# Nanobody variants against a Bacteroidales helix-turn-helix protein

The target is a helix-turn-helix domain-containing protein from Bacteroidales.

Target sequence: MRKELKVKKSPGDSYTETLLLLMQDMGIDEICRLRGLKPVTVYSHISQLIRERKYNDWSRFISVYEIEAVAKVTAAGGNMENPELKPIFEALGEKINYGKIRLALAVLSLNR

Starting nanobody, numbered sequentially along the chain: EVQLVESGGGVVQPGRSLRLSCAASGFTFSKYEDNWVRQAPGKGLEWIGNINDGGSTKYNPSLKSLVTISRDDSTNTLYLQMNSLRAEDTAIYYCARVESERGGSKMASIFIYWGKGTLVTVSS

All structures and binding outcomes here are computed predictions, not measurements.

## N35I+I112R

Predicted affinity following N35I+I112R falls sharply relative to the starting template. There, binder Asn35 in CDR1 rests against target Leu20, and Ile112 in CDR3 against target Glu17. The variant has no reliable pose, so contacts cannot explain the loss.

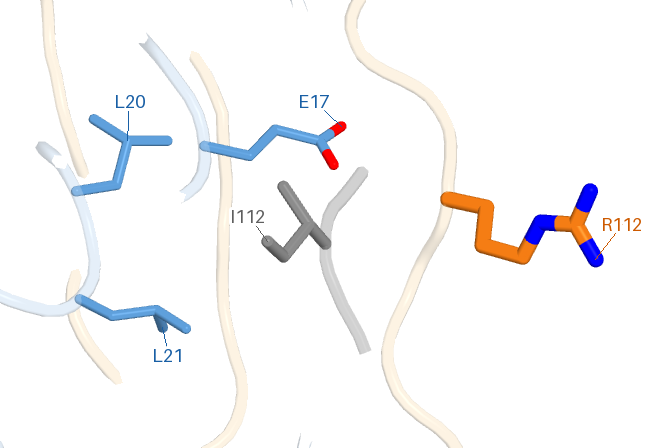
I112R overlaid on the template pose near target Glu17, Leu20 and Leu21, with the old side chain gray, the new orange and target residues blue. The close-ups each come from a single predicted structure, whose polar contacts are dashed; the description keeps to bonds found in a majority of the models.

## E33N+M107R

The E33N+M107R design is predicted to bind far better and becomes the template. Binder Asn33 lies against target Gln24, as the glutamate did, and neither residue at 107 makes a steady contact. The added net positive charge may help, but the contacts leave the gain unexplained.

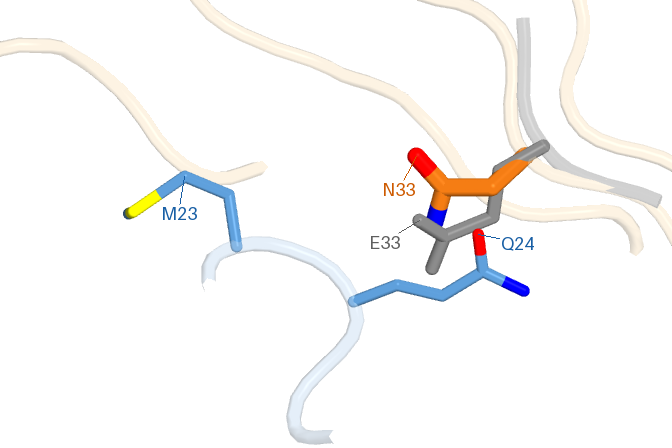
E33N beside target Met23 and Gln24.

## K58V+I110V

For K58V+I110V, modelled binding is lower. Binder position 58 in CDR2 trades a salt bridge to target Asp25 for packing against Met23. Binder Val110 still meets target Met26 and Leu34, and adds Leu5 packing and backbone hydrogen bonds to Glu4 and Lys6. The lost salt bridge may outweigh these additions.

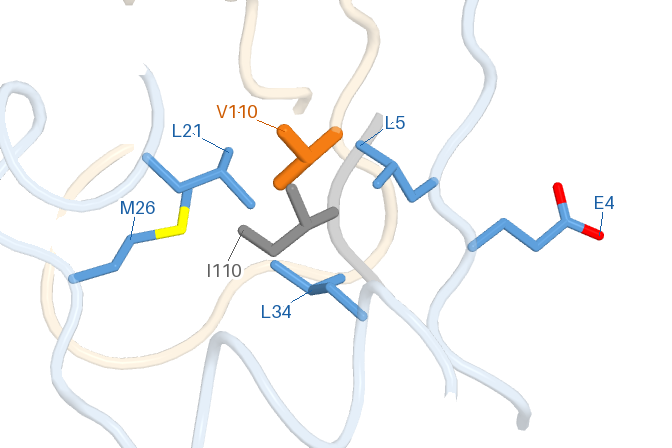
I110V among target Glu4, Leu5, Met26 and Leu34.

## K58N+S109R

Computed affinity drops steeply following K58N+S109R. Binder Asn58 only grazes target Met23, the Asp25 salt bridge is gone, and binder Asn50 loses its hydrogen bond to the Met23 backbone. Previously unengaged, position 109 now forms a salt bridge with target Glu4, apparently too little compensation.

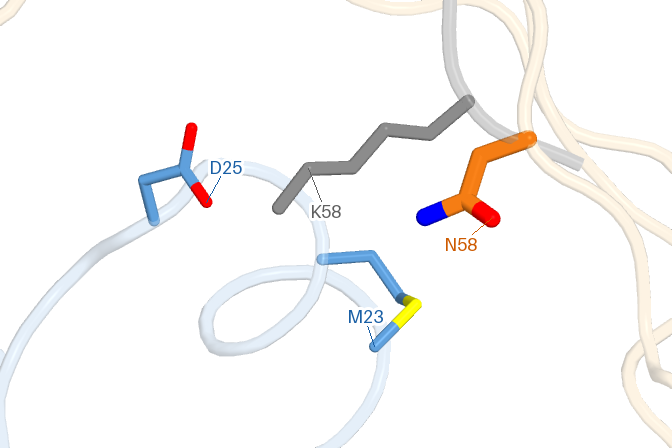
K58N beside target Met23 and Asp25.

## N50W+K58W

The N50W+K58W design is expected to bind far worse. It removes the side chains that bond to the target's Met23 backbone and Asp25. Two indoles probably fit this polar spot poorly, though there is no dependable pose to check.

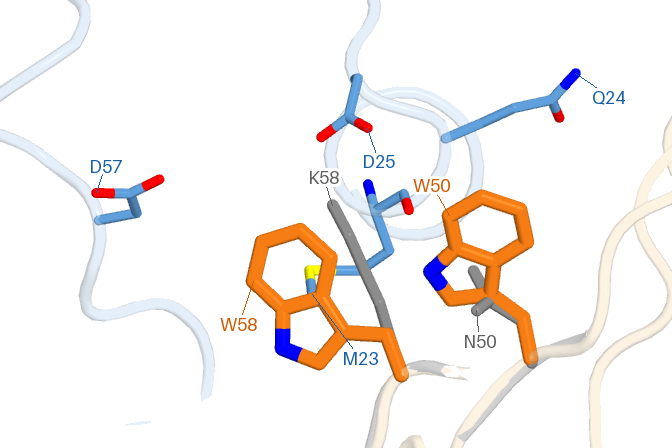
N50W+K58W overlaid on the template pose near target Met23, Gln24, Asp25 and Asp57.

## N35W+N50A

For N35W+N50A, predicted binding is much lower, and the pose is uncertain. Alanine cannot supply binder Asn50's hydrogen bond to target Met23, and tryptophan may be too large where binder Asn35 meets target Leu20.

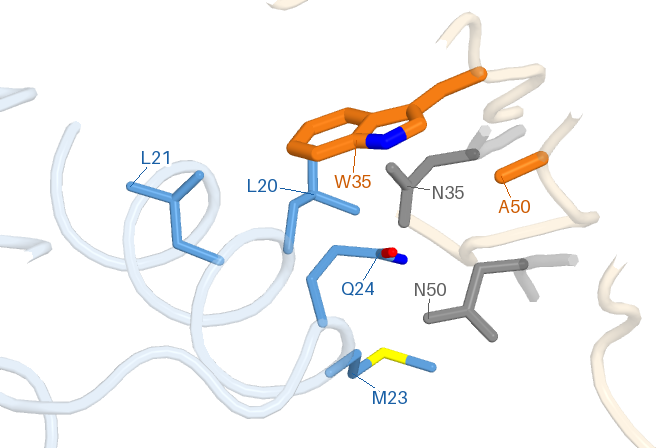
N35W+N50A near target Leu20, Leu21, Met23 and Gln24.

## N33H+V98Y+A108F

Against the template, modelled affinity decreases greatly following N33H+V98Y+A108F. Binder His33 and Tyr98 both keep target Gln24, but position 98 moves from target Leu20 to Leu21, and Phe108 stays unengaged. The pose shifts, perhaps to accommodate the tyrosine. Despite some new contacts, binder Leu45 loses its hydrogen bond to target Lys54, and Ile110 leaves target Leu34.

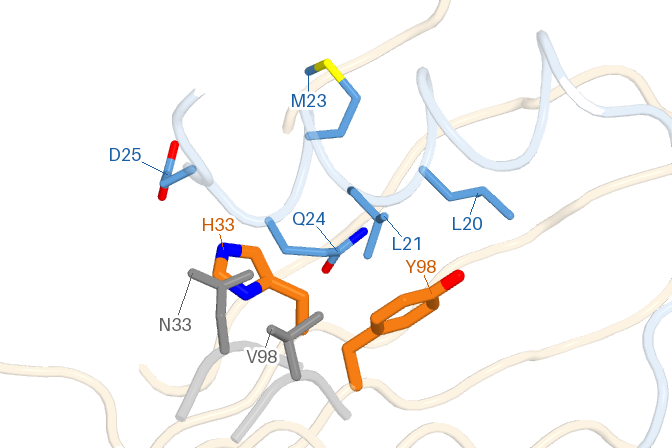
N33H+V98Y near target Leu20, Leu21 and Gln24.

## K106S+I110W

The K106S+I110W design is predicted to bind better and becomes the template. Binder Trp110 retains target Met26 and Leu34, reaches Gln24, and pairs its backbone with Glu4 and Lys6. Binder Glu1 also gains a salt bridge to target Lys8. Position 106 has no stable contact either way, so the tryptophan's broader packing is a plausible, unproven contributor.

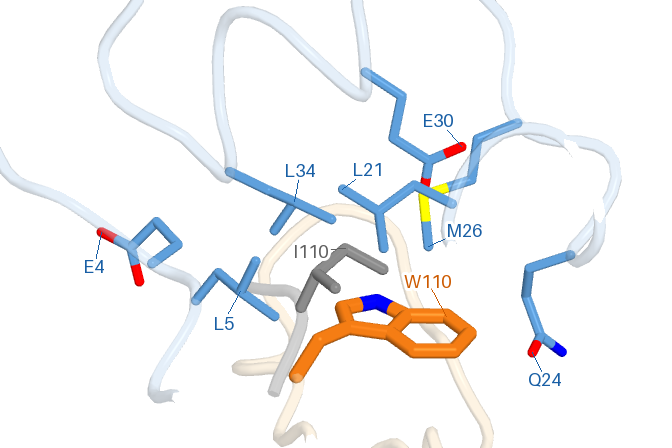
I110W among target Glu4, Gln24, Met26 and Leu34.

## R107E+I112R

For R107E+I112R, computed binding is far lower. In this template, binder Ile112 touches target Leu5, Val7 and Leu20 and pairs its backbone with Lys6 and Lys8. Arginine gains a salt bridge to target Glu17 but loses Leu20 and Lys8, suggesting a poor trade for hydrophobic packing. Binder Glu107 merely brushes target Lys3.

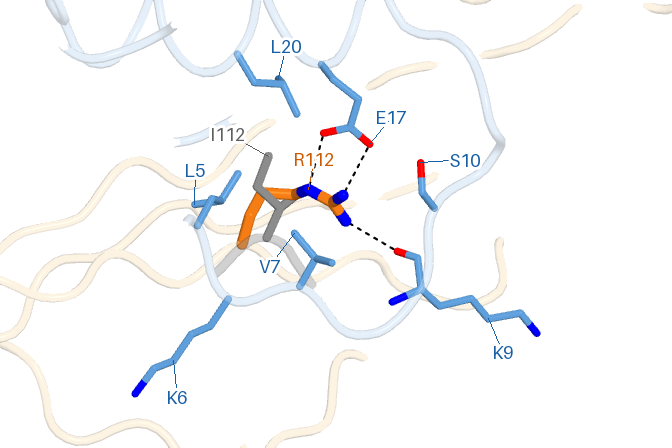
I112R near target Leu5, Val7, Glu17 and Leu20.

## N50Y+K58E

Predicted affinity falls sharply following N50Y+K58E, with no trustworthy pose. Binder Glu58 would face a like charge in target Asp25, and Tyr50 probably cannot reproduce the asparagine's hydrogen bond to target Met23.

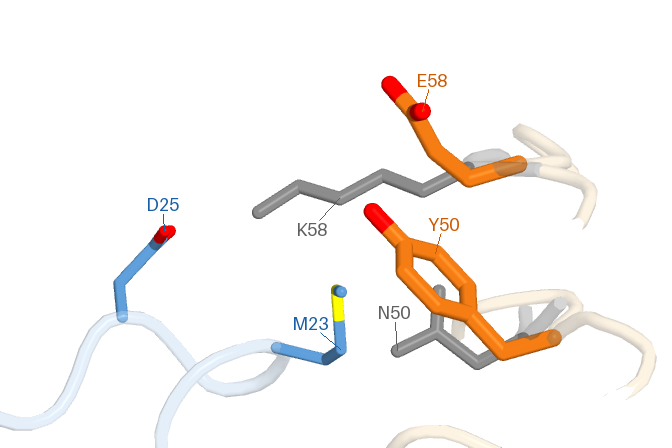
N50Y+K58E beside target Met23 and Asp25.

## N50F+I112P

The N50F+I112P design is modelled to bind far worse. Binder Phe50 touches target Met23 without hydrogen bonding, and Pro112 keeps only target Leu20. The pose shifts, and backbone pairing with the target disappears at binder positions 110 and 112, plausibly in part because proline lacks an amide hydrogen.

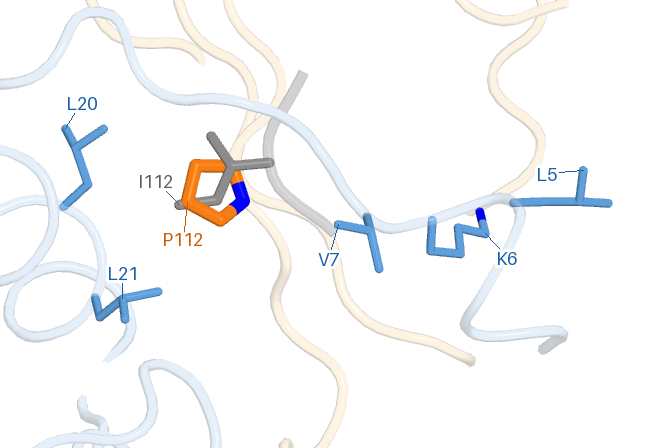
I112P near target Leu5, Lys6, Val7 and Leu20.

## A108V+I112W

For A108V+I112W, expected binding is much lower. Binder Ala108 hardly reaches target Leu34, whereas Ile112 sits among target Leu5, Val7 and Leu20. Tryptophan may overfill that space, but without a credible pose this remains a guess.

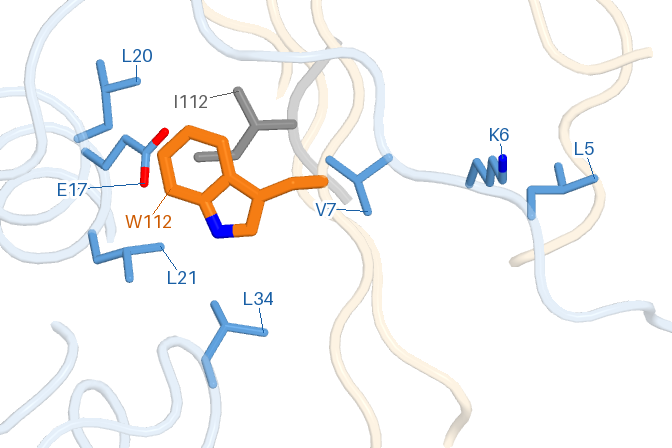
I112W near target Leu5, Val7, Glu17 and Leu20.

## W110I+F111E+Y113L

Computed affinity increases following W110I+F111E+Y113L, and this design becomes the template. Binder positions 110, 111 and 113 release the target's Glu4, Lys6 and Lys8, and the pose shifts. The restored Ile110 lies against target Leu21, Leu34 and Arg35, binder Arg107 reaches target Met26, and Lys58 gains a hydrogen bond to the target's Met23 backbone. A better fit against the helices may repay the lost contacts, though no single replacement can take the credit.

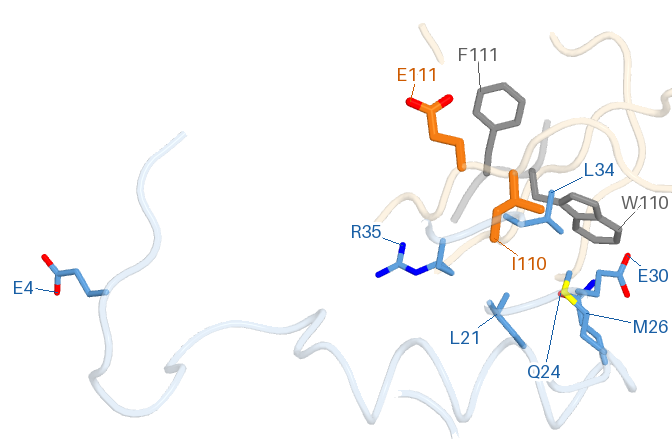
W110I+F111E near target Leu21, Met26, Leu34 and Arg35.

## N50D+I110P

The N50D+I110P design is predicted to bind far worse. Binder Asp50 loses the hydrogen bond to target Met23, consistent with a carboxylate being unable to donate one, and Pro110 retains only target Leu34. Binder Arg107 also loses target Met26, its Glu30 salt bridge and its Arg33 hydrogen bond, suggesting that proline distorts CDR3.

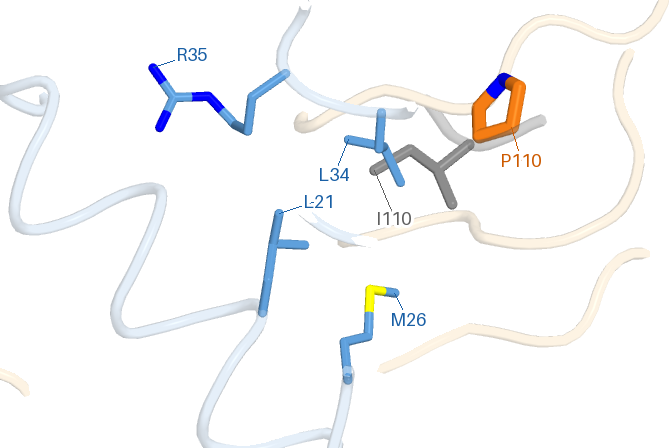
I110P among target Leu21, Met26, Leu34 and Arg35.

## V98L+I112A

For V98L+I112A, modelled binding is far lower, and no convincing pose emerges. Binder Val98 nestles against target Leu20, Leu21 and Gln24, where leucine may be too long. Alanine would likely give up much of Ile112's packing against target Glu17 and Arg35.

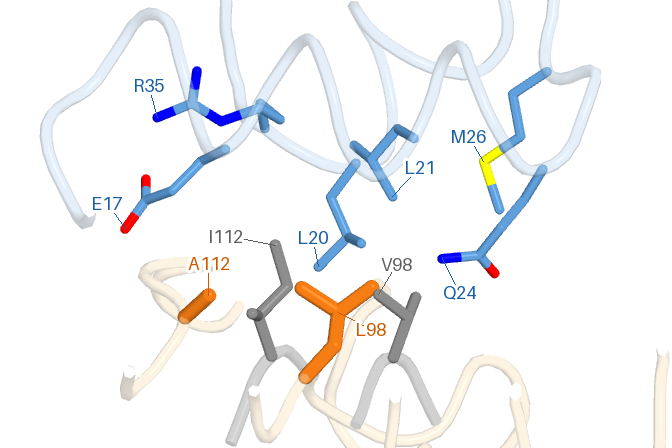
V98L+I112A near target Glu17, Leu20, Leu21, Gln24 and Arg35.

## N33S+I112R

Expected affinity decreases greatly following N33S+I112R. Binder Ser33 keeps target Gln24 and adds a hydrogen bond to it. Arg112 forms a salt bridge with target Glu17 but sits close to Arg35, where repulsion may offset the benefit. Binder Arg107 again loses target Met26, Glu30 and Arg33.

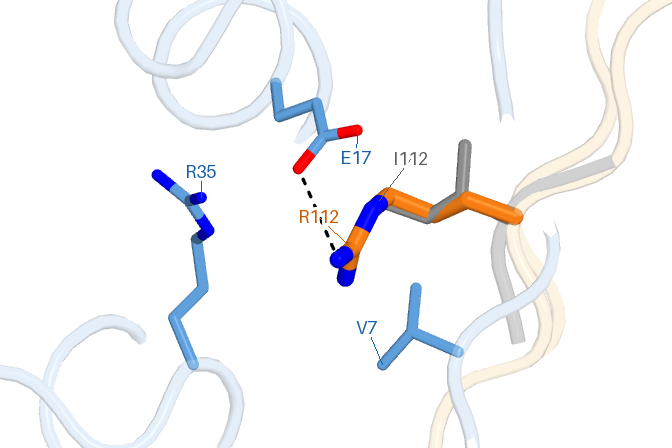
I112R near target Val7, Glu17 and Arg35, with the template overlaid on the new pose.

## N33G+N50H

The N33G+N50H design is predicted to bind about the same, so the template stays. Binder Gly33 scarcely meets target Gln24, and His50 exchanges the hydrogen bond to target Met23 for packing. New contacts, including binder Tyr32 on target Met26 and binder Trp47 on target Leu20, may balance the losses.

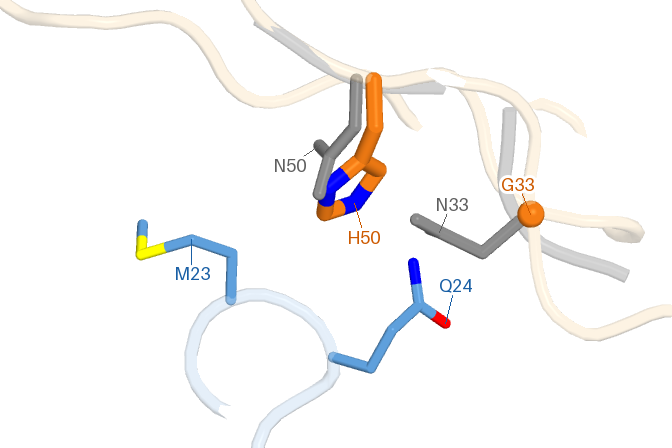
N33G+N50H beside target Met23 and Gln24.

## E33N+K106S+M107R+F111E+Y113L

The best design is the template left by W110I+F111E+Y113L, which carries these five net replacements. It is predicted to bind far better than the start, with a confidently modelled interface.

Final sequence: EVQLVESGGGVVQPGRSLRLSCAASGFTFSKYNDNWVRQAPGKGLEWIGNINDGGSTKYNPSLKSLVTISRDDSTNTLYLQMNSLRAEDTAIYYCARVESERGGSSRASIEILWGKGTLVTVSS

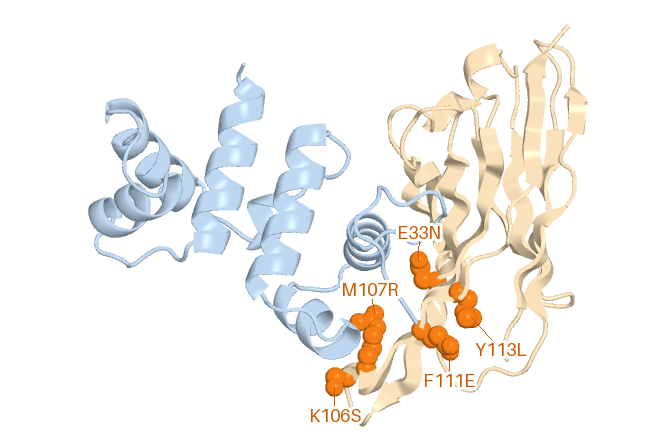
The final complex, target pale blue and binder pale orange, with side chains that differ from the start as orange spheres.

## What this target wants from a binder

The predictions favor hydrophobic packing against the target's helices. Binder Val98 covers target Leu20, Leu21 and Gln24, Ile110 covers target Leu21, Leu34 and Arg35, and Ile112 meets target Glu17 and Arg35. Tryptophan also serves at 110 in a different pose. The binder's framework residues Leu45, Trp47, Tyr94 and Trp114, never varied here, extend the interface over target Pro11, Thr16, Leu19, Leu20 and Met23.

Around that core, the favored binder has Lys58 paired with target Asp25, Arg107 paired with target Glu30, Asn50 bonded to the target's Met23 backbone, and a neutral Asn33 against target Gln24.

The predictions disfavor designs that replace binder Lys58 or Ile112, even when arginine at 112 gains a salt bridge, and those that enlarge Val98, make position 35 hydrophobic or put proline at 110. At position 50, only histidine, alongside Gly33, holds level with asparagine. Since every design combines replacements, these preferences for individual positions remain inferences.